Side-chain changes in a nanobody against a DUF2093 protein

The target is a DUF2093 domain-containing protein from Alphaproteobacteria.

Target sequence: MNFLDPVPLQREARIKYLDADFQVLREGDFVRCASTGDPIRLDNLRYWDVARQQPFSSAALAFEAFLKTLP

Starting nanobody binder, numbered sequentially like the target: QVQLQESGGGLVQPGGSLRLSCAASGFTFSDAVMGWFRQAPGKEREFVAASTGSTGTTNYADSVKGRFTISTDNAKNTVYLQMNSLNSGDTAVYYCAALVFSVSRRGRVGFRTYWGQGTQVTVSS

Predicted structure:
Amino acid sequence: MNFLDPVPLQREARIKYLDADFQVLREGDFVRCASTGDPIRLDNLRYWDVARQQPFSSAALAFEAFLKTLP
Amino acid sequence: QVQLQESGGGLVQPGGSLRLSCAASGFTFSDAVMGWFRQAPGKEREFVAASTGSTGTTNYADSVKGRFTISTDNAKNTVYLQMNSLNSGDTAVYYCAALVFSVSRRGRVGFRTYWGQGTQVTVSS
């Protein structure tokens, strides 16, 4: 691994998402974006749908997912 | 407790107008994106219009631009959809929706989505 490579992702975390924070239920390095499947390192995890327990890589992806939901 | 209640749907002739209302409670519009969606029989849900409550920035589907206007009355905690020049392609159940944010001091953003029950709009001659 060269010095430009990110630290390897070792384990998917299990997270409980709350309104303004999250709780780590099982330790790990990343979760997967609900829209793209891309890994999100926990220190970069900013956006999530609380009711669906779904994280997103960006605000734009979260908004797009909202647009696709139906009652 | 968040609630969304649509009203204002009905039967209208082609070329006519309707104004839909969505009364909201349990959150502040500055913490939300408010939107209107519609679903016609046998078709997929489609986005109609959205308004960012904090800035009033609006966005519209191409099929309704120039004919529909989303607006808000913050004193009444109500969002509106003014629909003009209606045609048969606008026949659908219209849903009010909200994406409500909770932002932490650490810049983390949890959000919840809420939907109204829908109001029927029928455009027929």

Nothing was measured; all structures and outcomes here are computed predictions.

The first mutant was S102R+G110F, both in the binder's CDR3 loop. S102 lay against target D19, and G110 shared a backbone hydrogen bond with the same residue. In terms of predicted binding, the pair made the binder inferior to the baseline, which was the starting design. The mutant could not be placed reliably on the target. Two bulky side chains may have crowded a spot where the backbones approached closely.

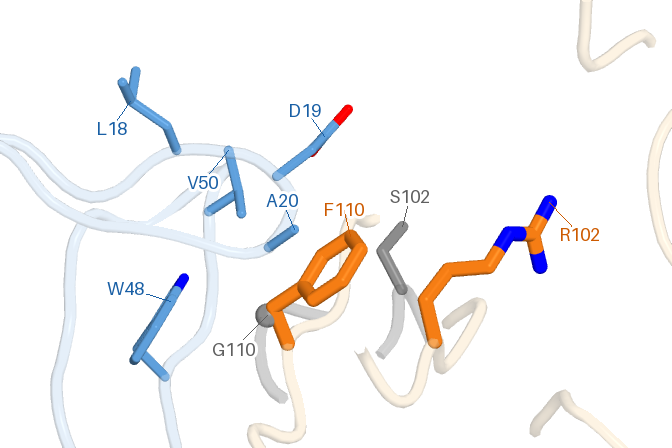
S102R+G110F near target D19, A20 and W48, with old side chains in gray, new ones in orange and target residues in blue. Dashes in these pictures mark polar contacts in a single prediction; the description keeps to bonds found in a majority of the models.

L99Y changed a CDR3 leucine that rested on target F66. The predicted verdict was a loss. No dependable binding position emerged, perhaps because a rigid ring with a polar tip fitted this hydrophobic spot poorly.

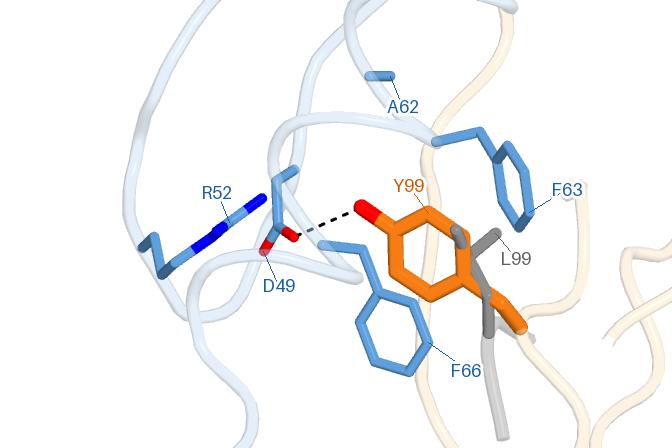
L99Y with target A62, F63 and F66.

F29I+T113H paired changes in CDR1 and CDR3. Binder F29 had no lasting target contact, while T113 hydrogen-bonded to target R52 and touched F66. With both changes included, the binder was expected to underperform the baseline. Its placement was uncertain. Histidine may have fitted badly, or isoleucine may have disturbed CDR1, where position 29 usually anchors the loop.

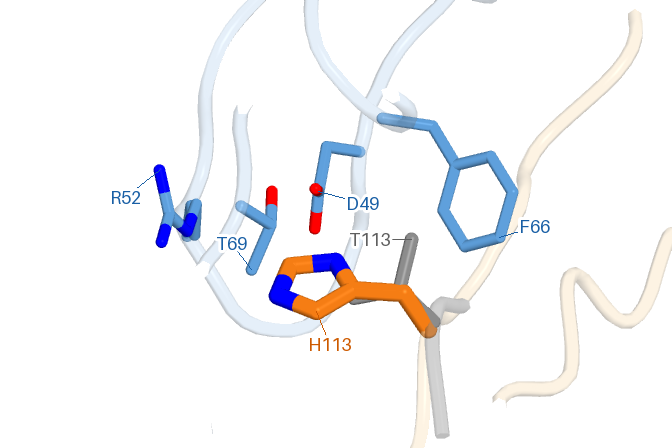
T113H with target D49, R52 and F66.

S102M+F111Q replaced the serine beside target D19 and a well-connected CDR3 phenylalanine. The backbone of F111 hydrogen-bonded to target W48 and V50, and the residue nestled among W48, D49, F56 and A62. The pair pushed predicted binding sharply downward, and the complex was poorly defined. Putting a polar amide in a largely hydrophobic pocket was a likely cause, although S102M could have contributed.

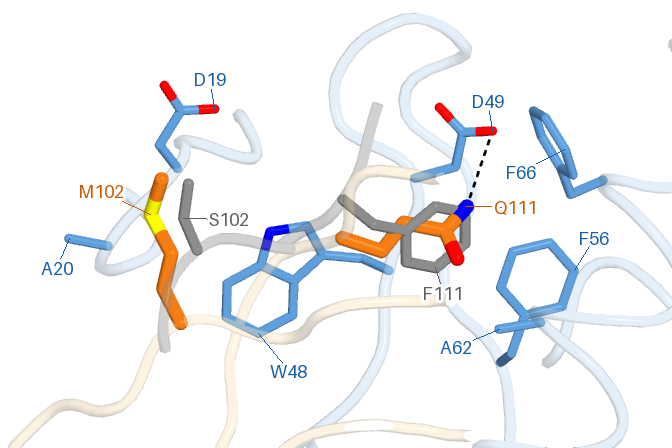
S102M+F111Q with target D19, W48, F56 and A62.

F111L changed that same pocket residue alone. In this model, it appeared to leave the binder worse at binding the target, with no trustworthy arrangement of the two proteins. Leucine is hydrophobic too, so the pocket probably also needed the size or flat shape of the ring.

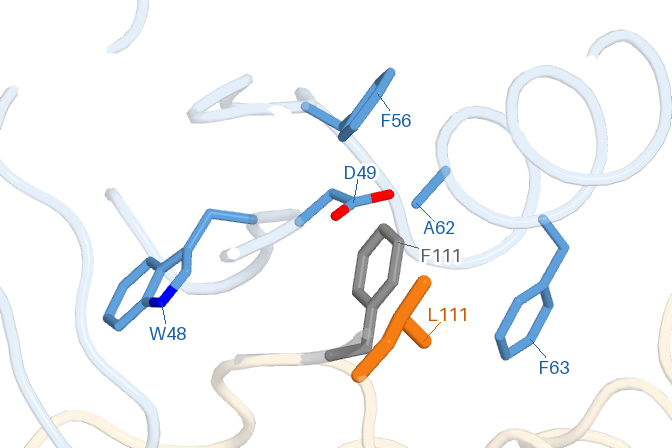
F111L with target W48, F56 and A62.

S104D+V109D+R112K altered three CDR3 residues. S104 touched target A20, V109 lay against Y47 and made backbone hydrogen bonds to R46 and W48, and R112 formed a salt bridge with D19 while touching V50. For predicted binding, the combination was far inferior to the baseline. No reliable complex was found. The new aspartates may have been repelled by target D19 and D21, but the lysine could equally have been responsible.

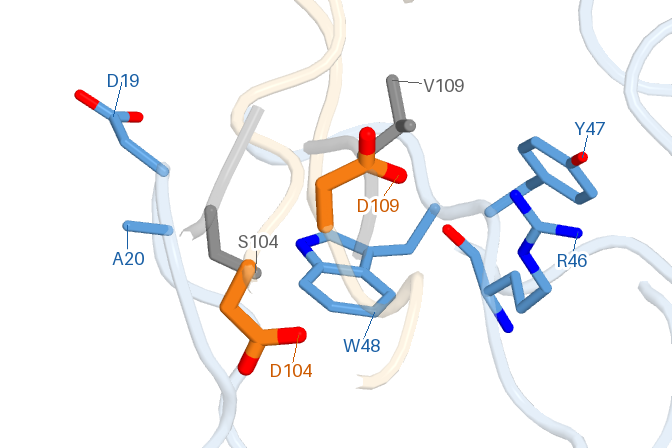
S104D and V109D with target A20, R46, Y47 and W48.

R108I+V109W changed two CDR3 neighbors. R108 formed a salt bridge with target D21 and leaned on F22 and W48, while V109 ran along target R46 to W48. The computed verdict was a loss, and the binder's position was unresolved. Isoleucine cannot form a salt bridge and tryptophan may have been too bulky, but their effects could not be separated.

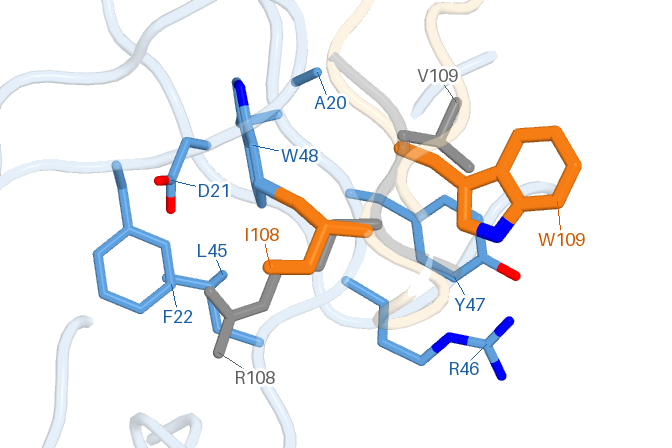
R108I+V109W with target D21, F22, Y47 and W48.

R106E+T113K altered two charges in CDR3. R106 had no consistent target contact, and T113 touched target F66 and hydrogen-bonded to R52. With this pair included, the binder was predicted to outbind the baseline, so the mutant became the new baseline. E106 grazed target R46, while K113 kept the F66 contact without the hydrogen bond. A negative charge plausibly suited R46 better than a positive one, and lysine's long stem could lie along the F66 ring. Neither change was tried alone.

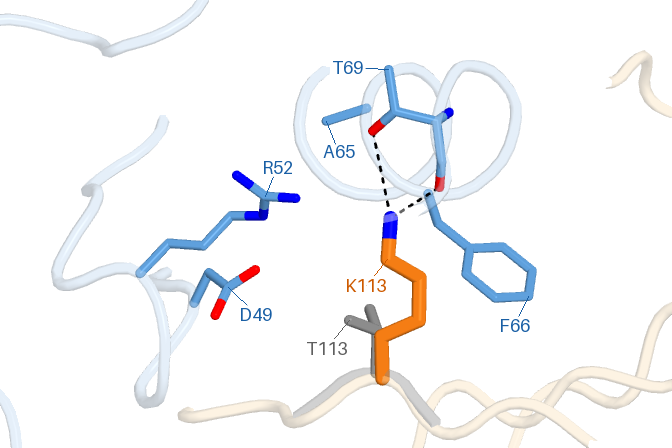
T113K with target D49, R52 and F66.

A97F enlarged an alanine at the base of CDR3 that touched target F66. It pushed predicted binding far downward, and the mutant had no clear placement. With the neighbors it had in this baseline, the ring may have been unable to settle against the target.

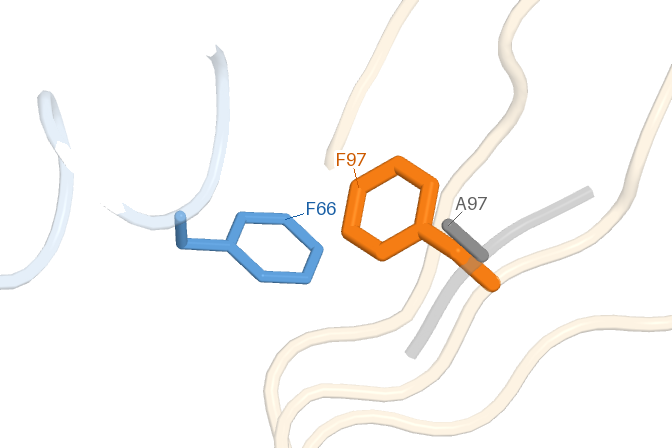
A97F with target F66.

A97L put a branched aliphatic side chain at the same contact with target F66. In this model, the binder appeared much worse at binding, again without a dependable position. Simply adding hydrophobic bulk here did not seem to be enough.

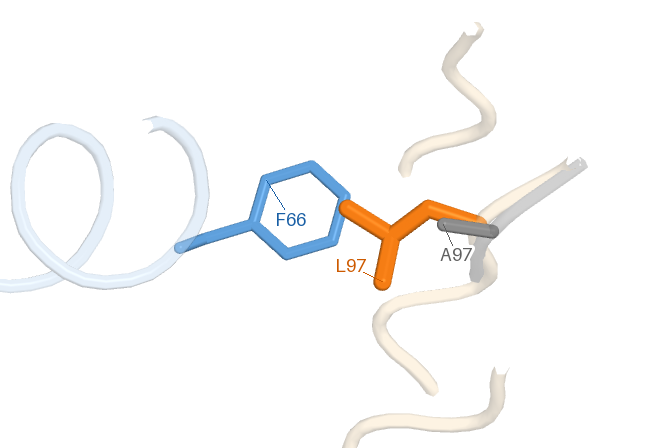
A97L with target F66, the mutant laid onto the earlier design's pose.

R112K, now alone, replaced the binder arginine that paired with target D19 and touched V50. In terms of modelled binding, it made the binder far inferior to the baseline, and the complex could not be defined. Since the charge was preserved, arginine's reach and its flat group of hydrogen-bond donors probably mattered. This change could also have accounted for the earlier triple mutant's loss.

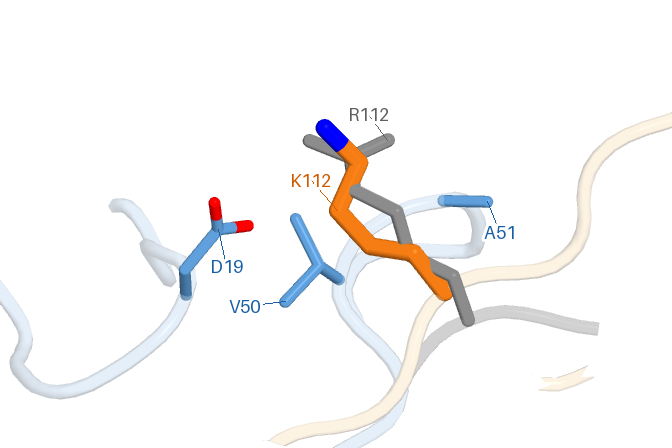
R112K with target D19 and V50.

V33I added one carbon to a CDR1 residue that met target F63 and F66 in the baseline. The predicted verdict was a gain, and the change was carried forward. I33 touched the same two rings, while binder W115 lost a contact with target T69. The contacts did not explain the gain, though isoleucine may have filled the space more snugly.

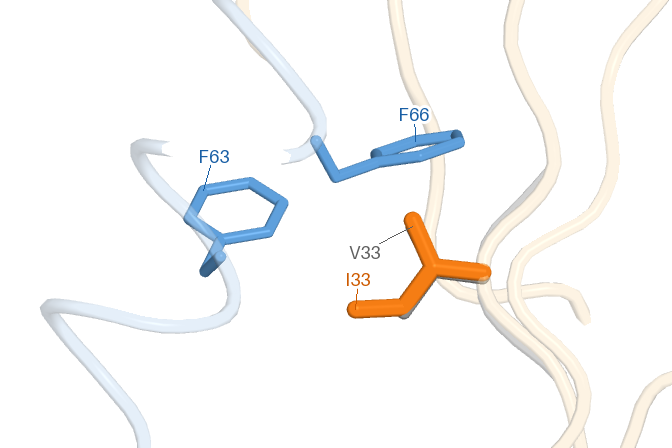
V33I with target F63 and F66.

L99M changed the CDR3 leucine resting on target F66. With methionine included, the binder was expected to outbind the baseline, and this change was also kept. M99 reached target A62 and F63 as well as F66. Its flexible, unbranched side chain could probably follow the surface of that helix in a way that leucine and the rigid tyrosine could not.

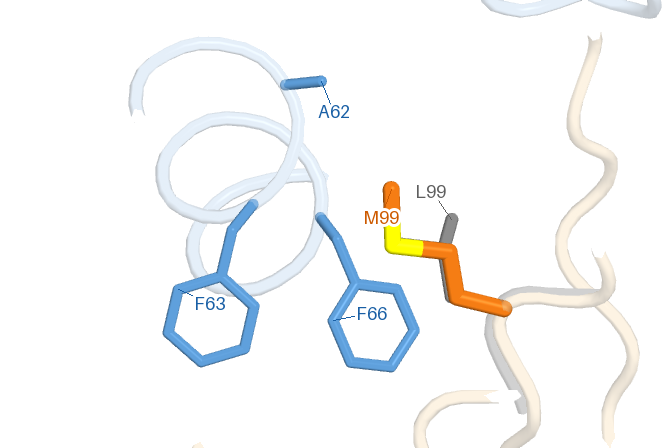
L99M with target A62, F63 and F66.

A50M+T52D+A97F combined two CDR2 changes with the phenylalanine at the base of CDR3. Binder A50 touched target F63, T52 had no persistent contact, and A97 touched target F66. Together they pushed predicted binding strongly upward and formed the new baseline. M50 stayed against F63, D52 made no lasting contact, and F97 met both F63 and F66.

The surrounding contacts shifted too. Binder F37, E44 and F47 gained contacts with target L70, P71 and F63, respectively, while binder N59 left F63 and R108 left target D21 and F22. A97F alone had been a large predicted loss, so its effect seemed to depend on context. I33, M99 or the CDR2 changes may have helped seat the ring in a larger hydrophobic cluster.

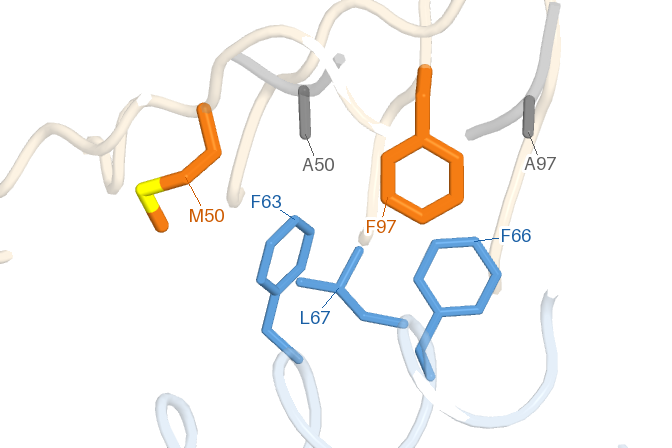
A50M and A97F with target F63, F66 and L67.

F97I replaced only that ring, which spanned target F63 and F66. In this model, it appeared to leave the binder much worse at binding. I97 touched only F66, and binder F37, E44 and F47 lost their respective contacts with target F66, P71 and F63. Binder R45 gained target L70 and R108 returned to D21 and F22, evidently without compensating. The ring therefore seemed to hold this cluster together.

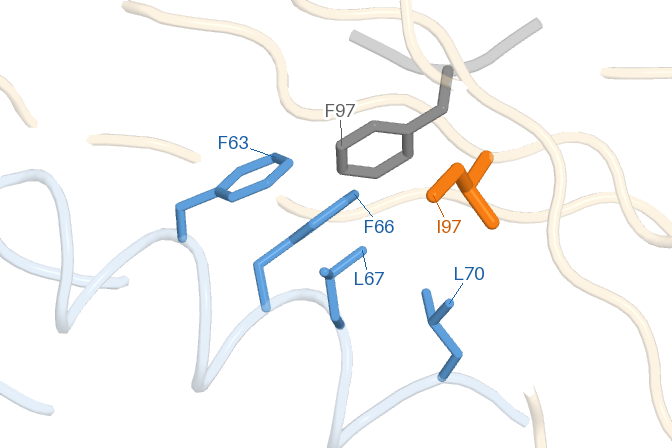
F97I with target F63, F66, L67 and L70.

F97L+R108K changed the ring between target F63 and F66 along with a CDR3 arginine that now only brushed target R46, Y47 and A59. In predicted binding, the mutant was far inferior to the baseline. L97 reached only F66, and the same three framework contacts disappeared. K108 lay against target F22 and W48, and binder V109 regained its Y47 contact and backbone bonds to R46 and W48. The resemblance to F97I suggested that losing the ring was the main cause, although R108K was never isolated.

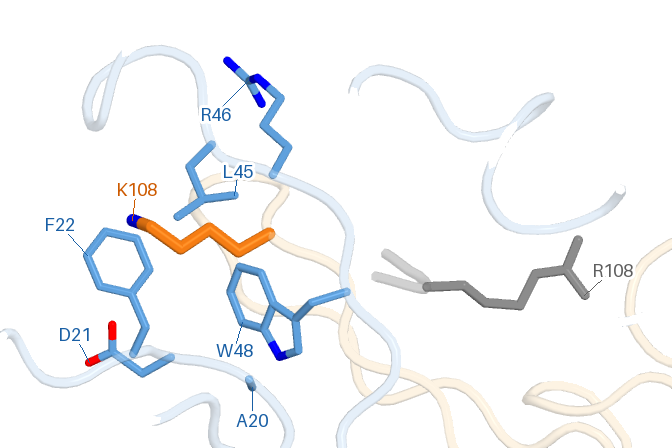
R108K with target D21, F22, R46 and W48, the old binder laid onto the new pose.

The best design overall carried V33I+A50M+T52D+A97F+L99M+R106E+T113K. It was predicted to bind far better than the starting nanobody, and its interface was modelled with confidence.

Final sequence: QVQLQESGGGLVQPGGSLRLSCAASGFTFSDAIMGWFRQAPGKEREFVAMSDGSTGTTNYADSVKGRFTISTDNAKNTVYLQMNSLNSGDTAVYYCFAMVFSVSREGRVGFRKYWGQGTQVTVSS

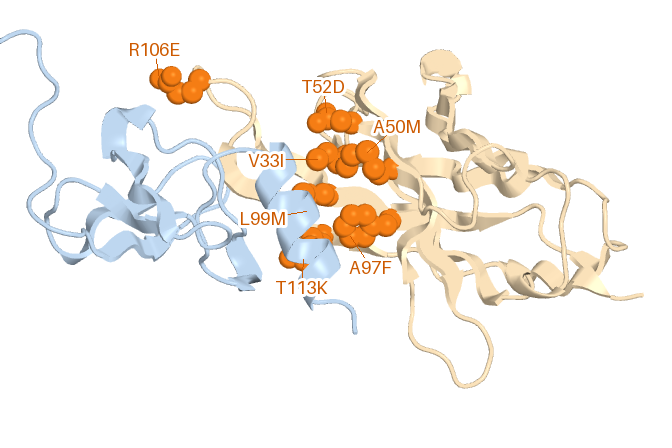
The whole final complex, with the target in pale blue, the binder in pale orange and side chains that differ from the start as orange spheres.

The predictions favored close hydrophobic coverage of the target helix bearing F63, F66 and L67. On the binder, that meant isoleucine at 33, flexible methionine at 99 and phenylalanine at 97, supported by M50 and framework F37, F47 and W115. The ring at 97 was favored only with the later set of neighbors.

They also favored keeping CDR3 against the target's loops, with small residues at 102 and 110 beside target D19, an aromatic ring at 111 in the pocket by W48 and F56, and arginine at 112 to pair with D19. In the final model, binder E106 and K113 formed salt bridges with target R46 and D49, whereas the one from binder R108 to target D21 appeared dispensable. The changes to avoid, by these predictions, were lysine at 112, leucine at 111, tyrosine at 99, leucine or isoleucine at 97 and, less certainly, bulky side chains at 102, 109 and 110.